The starting design is a 66-residue minibinder that lays two helices against its target, a DUF2020 domain-containing protein from Pseudonocardiaceae.

Target sequence: MKRALLLPLLGALAACGPNVAQNVPAPTTQTQQVTTTTSAAPTVPPAPQPASDGTCPYLATAYVAEANGQRVPKVKLSTDEPHPACFFYATATEIQLTVRVYVGDERVAKMIVNEAAPDGSQPASSPTGWAGGYVNNNSGVVYAVAKSDAAVVVTSNQKQSIKARRIAEEAIKGLKL

Starting design: NFEEFIRRLRRLIRRLIRLIRWLIRALIRRARNPGGSDDEELEMQIEDNIVAIGQTIKKIIELLSQ

The predicted pose of the binder on its target:
């Protein structure tokens, strides 16, 4: 009797059920839940795309070249405001490092970090006050952290996570976040 | 509700176990390979893990205090 296990509570609630039904039909009680609001489910912005040549406004090219251990012949920026993503190239076509910045809704900042470094990732706890995770694989490292309404995600072709962490720290410093 | 409480607690405990297992393996690796080529990287990872363990324990205590 599979359904019997799901129904044992019927007897116990029967005495309360008829009276409770009076509470539920009241429009005011349910209607309050219907007026929704505002807190529309937040959506994660799409991943930024390189759009124009430029200089990263919060992270010096020389710093990236030194920290990541590769020359940077070209930098491109996304169109995102107020902080574009920065794309640091290793060759004319190959990206060595990307920095993504989001400032806005706290829930979205956390979702961006969780998408980049899901549950089960190694913890990231730097800089002080920031939290998130990082993932290593054969392609490199993603280092993702959030604080309040801000998120910073570094994607690097280098396999040592300390390199991506240093870049995240420097970017956060330049952003003054 | 009790089901949400159990789900949150289970998630935190799984995270705590995972962090501790990783830390033990990292400490063993450090002990077996003193002065290894990635010492700075490993030390950073150990520190981040210790912070995360503390934060996870704090969340468990807060959840149990509700």
């Amino acid at each position: 009797m599979k359904r019997a296990l799901l129904l044992p509570l019927l007897g116990a609630l029967a005495a309360c059920g008829p009276n409770v039904a009076q509470n539920v039909p009241a429009p005011t009680t349910q209607t309050q839940q219907v007026t929704t609001t505002t807190s529309a489910a937040p959506t994660v912005p799409p991943a930024p795309q390189p759009a124009s040549d430029g200089t990263c406004p919060y992270l010096a090219t020389a710093y990236v070249a030194e920290a990541n251990g590769q020359r940077v012949p070209k930098v491109k920026l996304s169109t995102d405001e107020p902080h574009p993503a920065c794309f640091f190239y290793a060759t004319a076509t190959e990206i060595q490092l990307t920095v993504r910045v989001y400032v806005g809704d706290e829930r979205v900042a956390k979702m961006i970090v969780n998408e980049a470094a899901p549950d089960g990732s190694q913890p990231a706890s730097s800089p002080t006050g920031w939290a998130g995770g990082y993932v290593n694989n054969n392609s490199g490292v993603v280092y993702a952290v959030a604080k309040s309404d801000a998120a910073v995600v570094v994607t690097s072709n280098q396999k040592q996570s300390i390199k991506a962490r240093r870049i995240a720290e420097e970017a956060i410093k330049g952003l003054k976040l | 509700n009790f089901e949400e409480f159990i789900r949150r607690l289970r998630r935190l405990i799984r995270r705590l176990i995972r962090l501790i297992r990783w830390l033990i393996r990292a400490l063993i690796r450090r002990a077996r390979n003193p002065g290894g080529s990635d010492d700075e990287e490993l030390e950073m990872q150990i520190e981040d893990n210790i912070v995360a363990i503390g934060q996870t324990i704090k969340k468990i205590i807060e959840l149990l205090s509700q």

On binder helix 1, R18, L19 and W22 rest against target loop residues G120, P123 and Q122, respectively. On helix 2, E41 hydrogen bonds to the target's S161 and I162, at the start of a helix, and M44 packs beside it. Binder E40 and D48 form salt bridges with target R166 and R165, while Q45 meets target Y134. Further along, binder N49, V51 and A52 lie against target P123 or S125.

All structures and binding outcomes here are computed, and none is measured. Each variant is built from and compared with the reference, the best design up to that point.

## Variant 1: E41S

What happens when binder E41, on helix 2, shrinks to serine?

Result: E41S is a large predicted loss, and the starting design remains the reference. The glutamate packs against target Q160, S161 and I162, hydrogen bonding to the S161 side chain and the backbone of S161 and I162. With serine, no reliable binding pose emerges, probably because it is too short to replace those bonds.

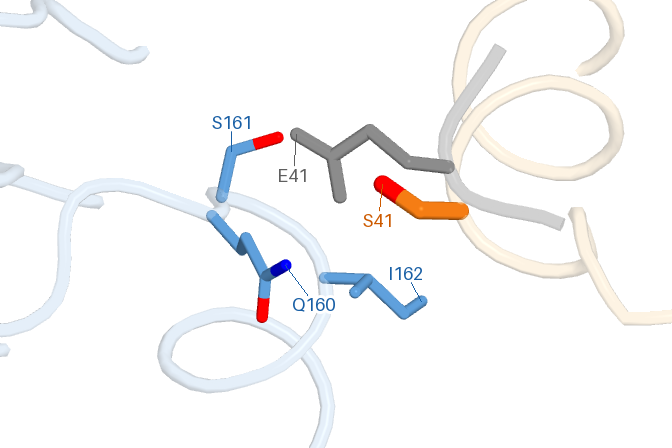
E41S near target Q160, S161 and I162, with the old side chain gray, the new one orange and target residues blue. These views use one predicted model apiece and draw its polar contacts as dashes; a bond that most other predictions lack is treated as absent in the text.

## Variant 2: W22Y

How does tyrosine compare with tryptophan at binder position 22, on helix 1?

Result: W22Y is predicted to bind better and becomes the reference. Tryptophan hydrogen bonds to target Q122, whereas tyrosine bonds to the G120 backbone and lies against both residues. The pose shifts: binder M44 reaches target Y143, N49 bonds to target Q122, and Q45 loses its hold on target Y134. The benefit could come from this resettling rather than from tyrosine's own contacts.

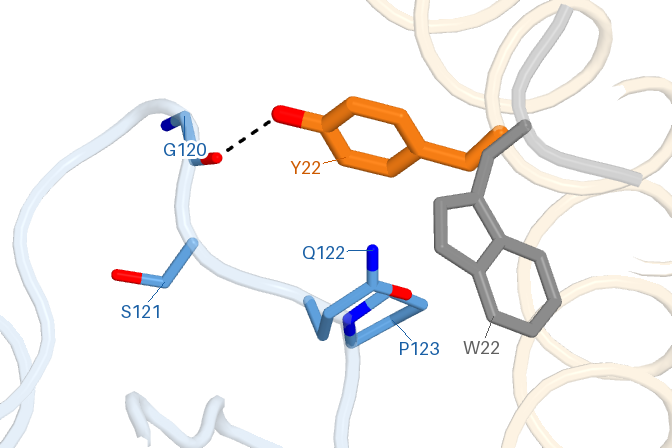
W22Y beside target G120, S121, Q122 and P123.

## Variant 3: Q45I

What does hydrophobic isoleucine do in place of binder Q45, on helix 2?

Result: Q45I leaves predicted binding about level and is not kept. Both side chains only graze target Q122 and Y134, so polarity probably matters little here. Elsewhere, binder D48 gains a hydrogen bond to target S125, and Y22 stops packing against target G120.

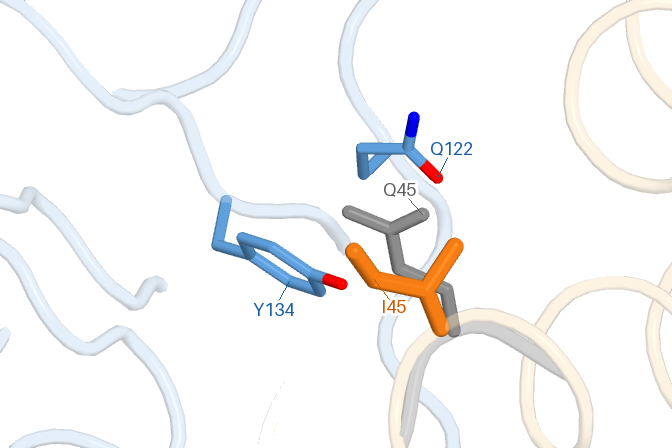
Q45I with target Q122 and Y134.

## Variant 4: E41K

What follows from reversing the charge of binder E41 with lysine?

Result: E41K is predicted to impair binding severely and is discarded. No convincing pose remains. Backbone NH groups at the start of a helix, as at target S161 and I162, welcome a negatively charged acceptor, and lysine's positive amine cannot play that part.

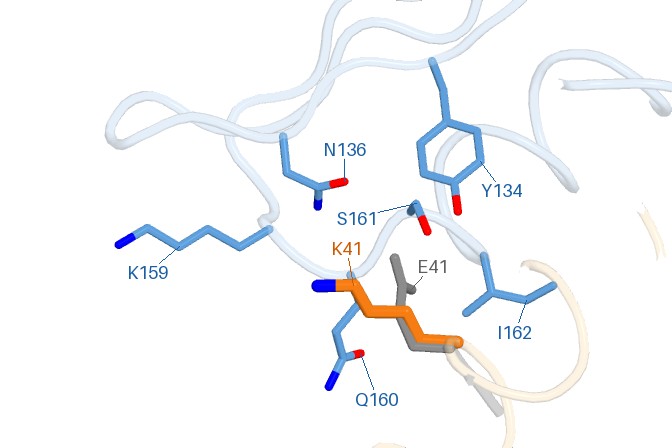
E41K among target Y134, N136, K159, Q160, S161 and I162.

## Variant 5: R18Y

How does the design fare with tyrosine replacing binder R18, on helix 1?

Result: R18Y is predicted to bind far worse, so arginine stays. In the reference, R18 forms a salt bridge with target D119 and leans on G120; the variant has no dependable pose. The lost charge pairing is a likely cause, though a poorly fitting ring could contribute.

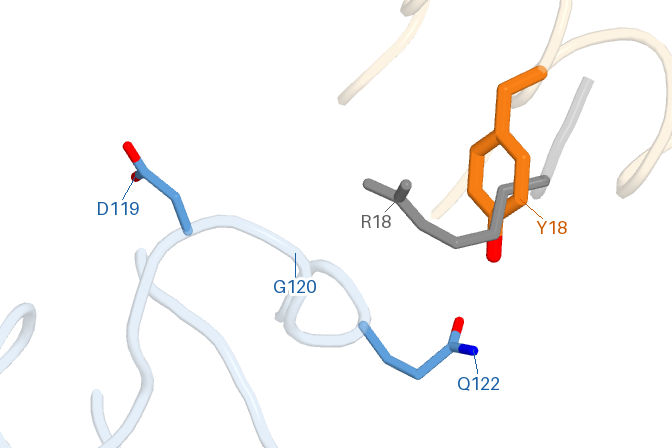
R18Y beside target D119, G120 and Q122.

## Variant 6: M44Q

What is the effect of exchanging binder M44, on helix 2, for glutamine?

Result: M44Q scores below the reference in the prediction and is dropped. Methionine nestles among target Y134, Y143, S161, I162 and R165. Glutamine keeps only R165, to which it hydrogen bonds. New bonds from binder Q45 to target Y134 and from D48 to target S125 do not compensate, suggesting that this pocket prefers nonpolar packing.

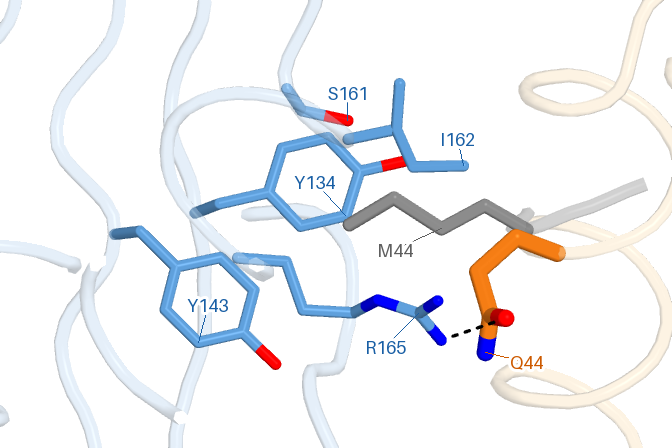
M44Q among target Y134, Y143, S161, I162 and R165.

## Variant 7: F2G

What happens when binder F2, early in helix 1, becomes glycine?

Result: Predicted binding hardly moves with F2G, and the reference stands. Neither residue makes lasting contact with the target, which probably explains the tolerance. Binder Y22 loses its packing against target G120 without evident cost.

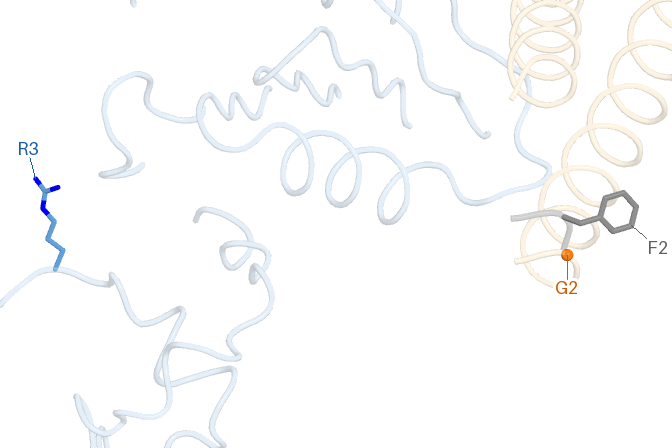
F2G with target R3.

## Variant 8: M44E

How does a negative charge do at binder position 44?

Result: M44E brings a large predicted loss and is rejected. Methionine's packing gives way to no reliable pose at all. Although target R165 is nearby, burying a charge against target Y134, Y143 and I162 is likely even costlier than burying glutamine's neutral amide.

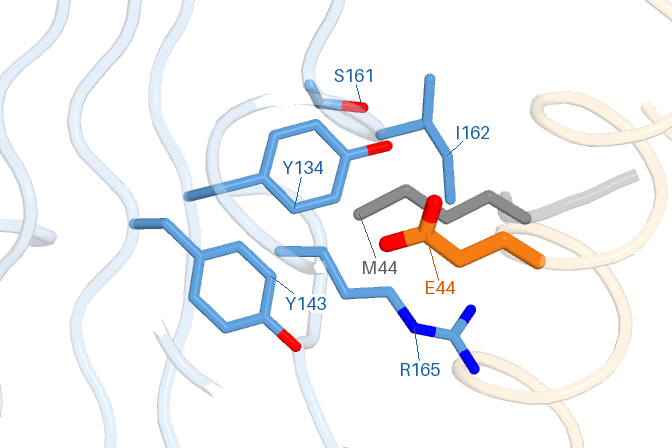
M44E among target Y134, Y143, S161, I162 and R165.

## Variant 9: N49D

What comes of turning binder N49, on helix 2, into aspartate?

Result: N49D is predicted to bind about as well as the reference and is not adopted. Asparagine hydrogen bonds to target Q122 and rests on P123, while aspartate only brushes them. Binder Y22 also stops packing against target G120. These contacts appear to contribute little.

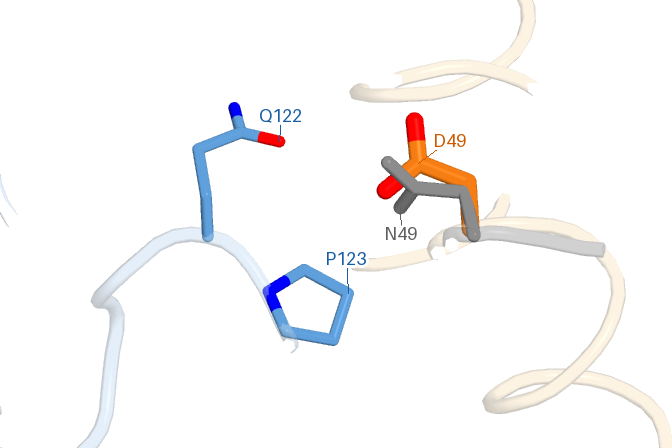
N49D beside target Q122 and P123.

## Variant 10: Y22A

What happens when binder Y22 is trimmed to alanine?

Result: Y22A makes no clear predicted difference, and tyrosine stays. Alanine gives up the bond to the target G120 backbone and the packing against G120 and Q122. Since these prove dispensable, the earlier gain from W22Y may owe more to removing bulky tryptophan than to adding tyrosine.

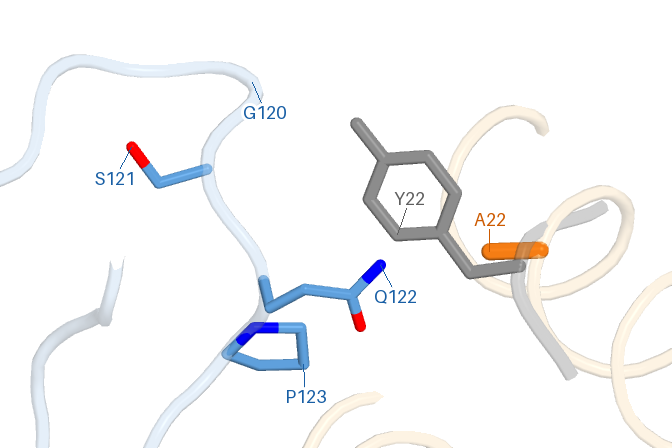
Y22A beside target G120, S121, Q122 and P123.

## Variant 11: F2M

How does methionine compare with phenylalanine at binder position 2?

Result: F2M is roughly neutral for predicted binding and is set aside. Like phenylalanine and glycine, methionine finds no steady partner on the target, consistent with a position outside the interface.

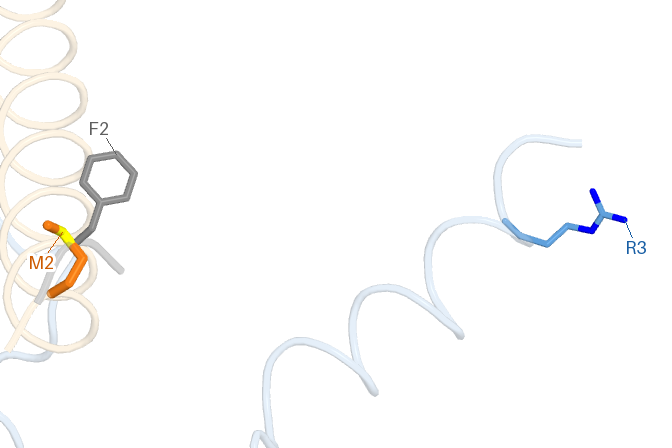
F2M with target R3.

## Variant 12: E40V

What does valine do in place of binder E40, on helix 2?

Result: The prediction for E40V is about even with the reference, which is retained. A salt bridge with target R166 is traded for packing against target I162. Binder Q45 also settles against target Q122, while E41 loses its bond to the I162 backbone. The changes may offset one another, or each may be minor.

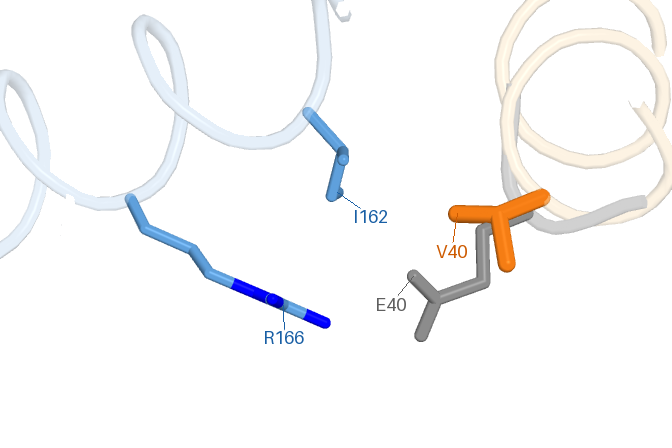
E40V with target I162 and R166.

## Variant 13: D48G

What follows from replacing binder D48, on helix 2, with glycine?

Result: D48G is predicted to improve binding and joins W22Y in the reference. Aspartate packs against target P123 and has a backbone hydrogen bond with S125; glycine scarcely reaches P123. Binder Q45 gains packing with target Q122, but R18 comes off target G120, Y22 comes off target Q122, and E40 loses its salt bridge with target R166. The contacts do not explain the gain, though removing a partly buried charge might.

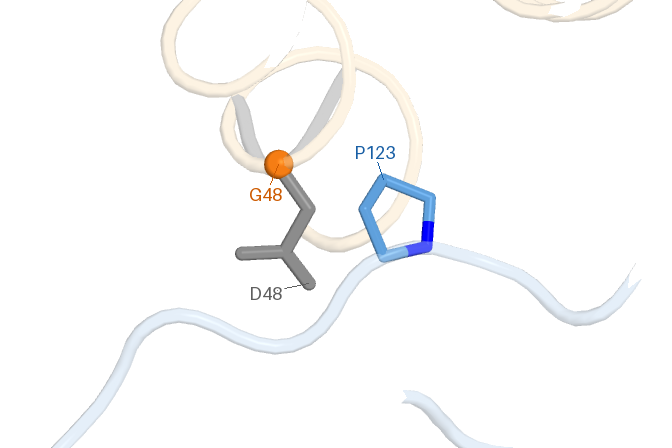
D48G near target P123, with the D48 binder laid onto the variant's pose.

## Variant 14: E41K

How does lysine at binder position 41 fare now that D48G is in place?

Result: E41K again produces a large predicted loss and is discarded. In this reference, glutamate hydrogen bonds to target N136 and to both the side chain and backbone of S161. Lysine yields no trustworthy pose, suggesting that the need for an acceptor persists.

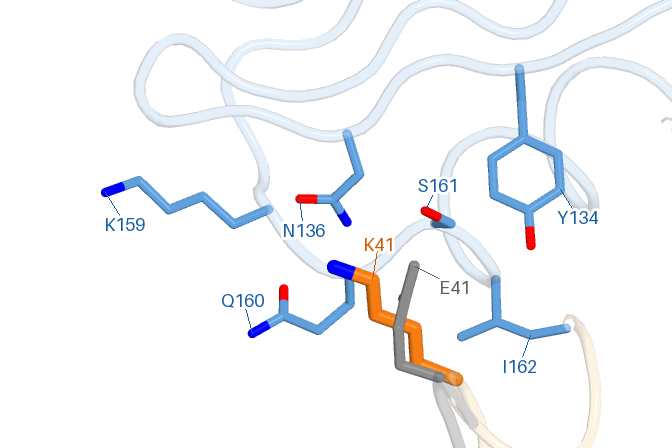
E41K among target Y134, N136, K159, Q160, S161 and I162, with the variant laid onto the reference's pose.

## Variant 15: S65N

What is the effect of asparagine replacing binder S65, near the end of helix 2?

Result: S65N leaves predicted binding essentially unchanged and is not carried forward. The pose shifts, but neither side chain engages the target steadily, so the contacts offer no reason for the movement.

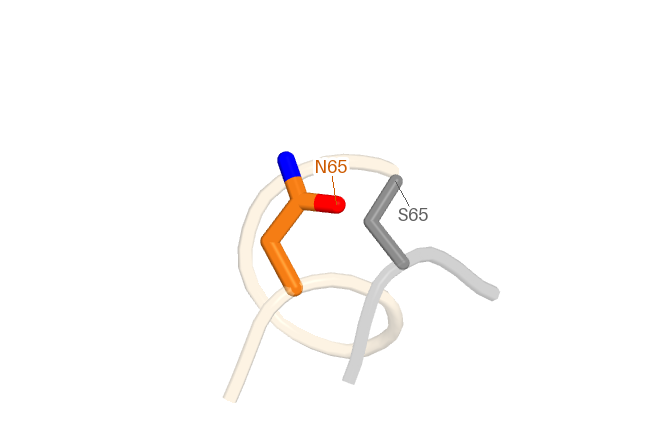
S65N, with no target residue close enough to be drawn.

## Variant 16: L19F

What happens when binder L19, on helix 1, grows to phenylalanine?

Result: L19F is a large predicted gain and enters the reference alongside W22Y and D48G. Both side chains pack against target P123, so a new partner is not the explanation. Aromatic rings often stack well on proline, and phenylalanine plausibly covers it better than leucine does.

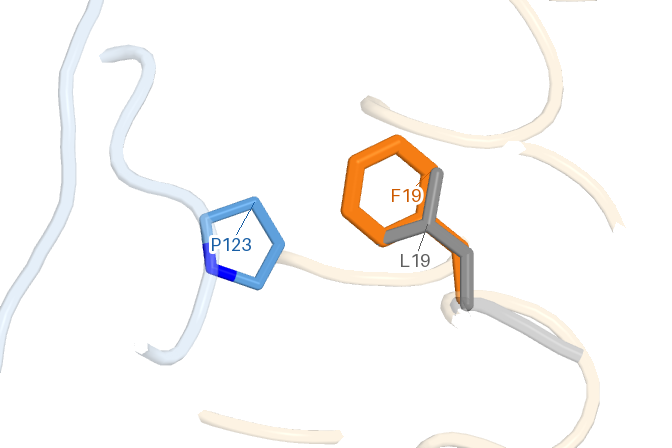
L19F beside target P123.

## Variant 17: E41R

How does arginine do at binder position 41?

Result: E41R is predicted to bind worse, so glutamate stays. Arginine makes no sustained target contact, forfeiting the hydrogen bonds to target N136 and S161. The drop is milder than with serine or lysine, though measured against a different reference, and it fits the same apparent need for an acceptor with enough reach.

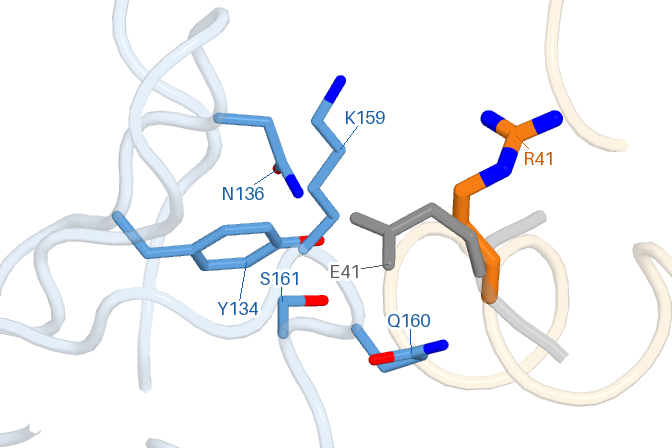
E41R among target Y134, N136, K159, Q160 and S161.

## Variant 18: E47K

What comes of reversing the charge of binder E47, on helix 2, with lysine?

Result: E47K is predicted to bind much like the reference and is not kept. Glutamate's salt bridge with target R165 disappears, and lysine finds no stable partner. The pairing seems to add little, perhaps because water competes for both charges.

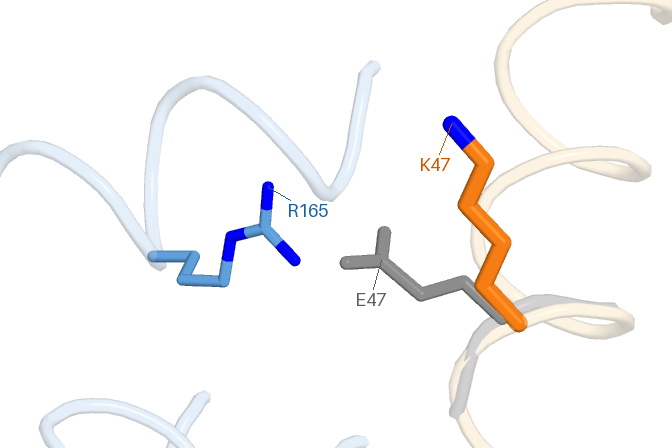
E47K beside target R165.

## The overall best design

The best design is L19F + W22Y + D48G. It is predicted to bind far better than the starting design, and its interface is modelled with confidence.

Final sequence: NFEEFIRRLRRLIRRLIRFIRYLIRALIRRARNPGGSDDEELEMQIEGNIVAIGQTIKKIIELLSQ

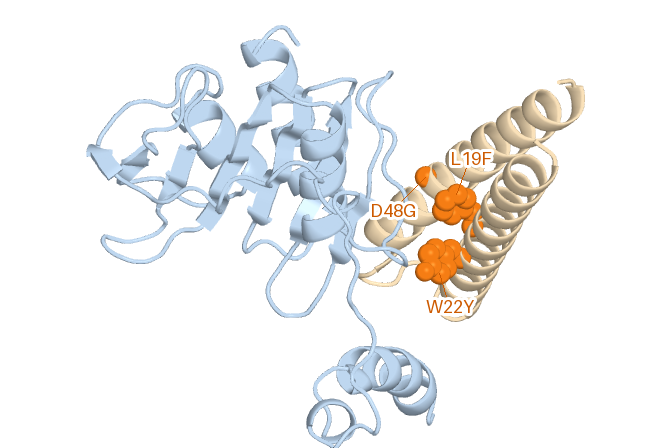
The whole final complex, with the target pale blue, the binder pale orange and side chains that differ from the start as orange spheres.

## What this target wants

The predictions favor a binder that holds two neighboring sites. At the target loop from D119 to P123, they favor arginine at binder position 18 to pair with D119 and an aromatic phenylalanine at 19 to cover P123. Around the target helix beginning at S161, they favor glutamate at binder position 41 to accept hydrogen bonds from S161 and N136, and nonpolar methionine at 44 to fill the pocket lined by Y134, Y143, I162 and R165.

At binder position 22, tyrosine is preferred to tryptophan, and alanine does about as well as tyrosine. At 48, glycine is preferred to aspartate. Binder positions 2, 40, 45, 47, 49 and 65 tolerate the substitutions tried, even where a salt bridge or hydrogen bond is lost. The choices to avoid, according to the predictions, are serine or a positive charge at 41, a polar or acidic side chain at 44, and tyrosine in place of arginine at 18.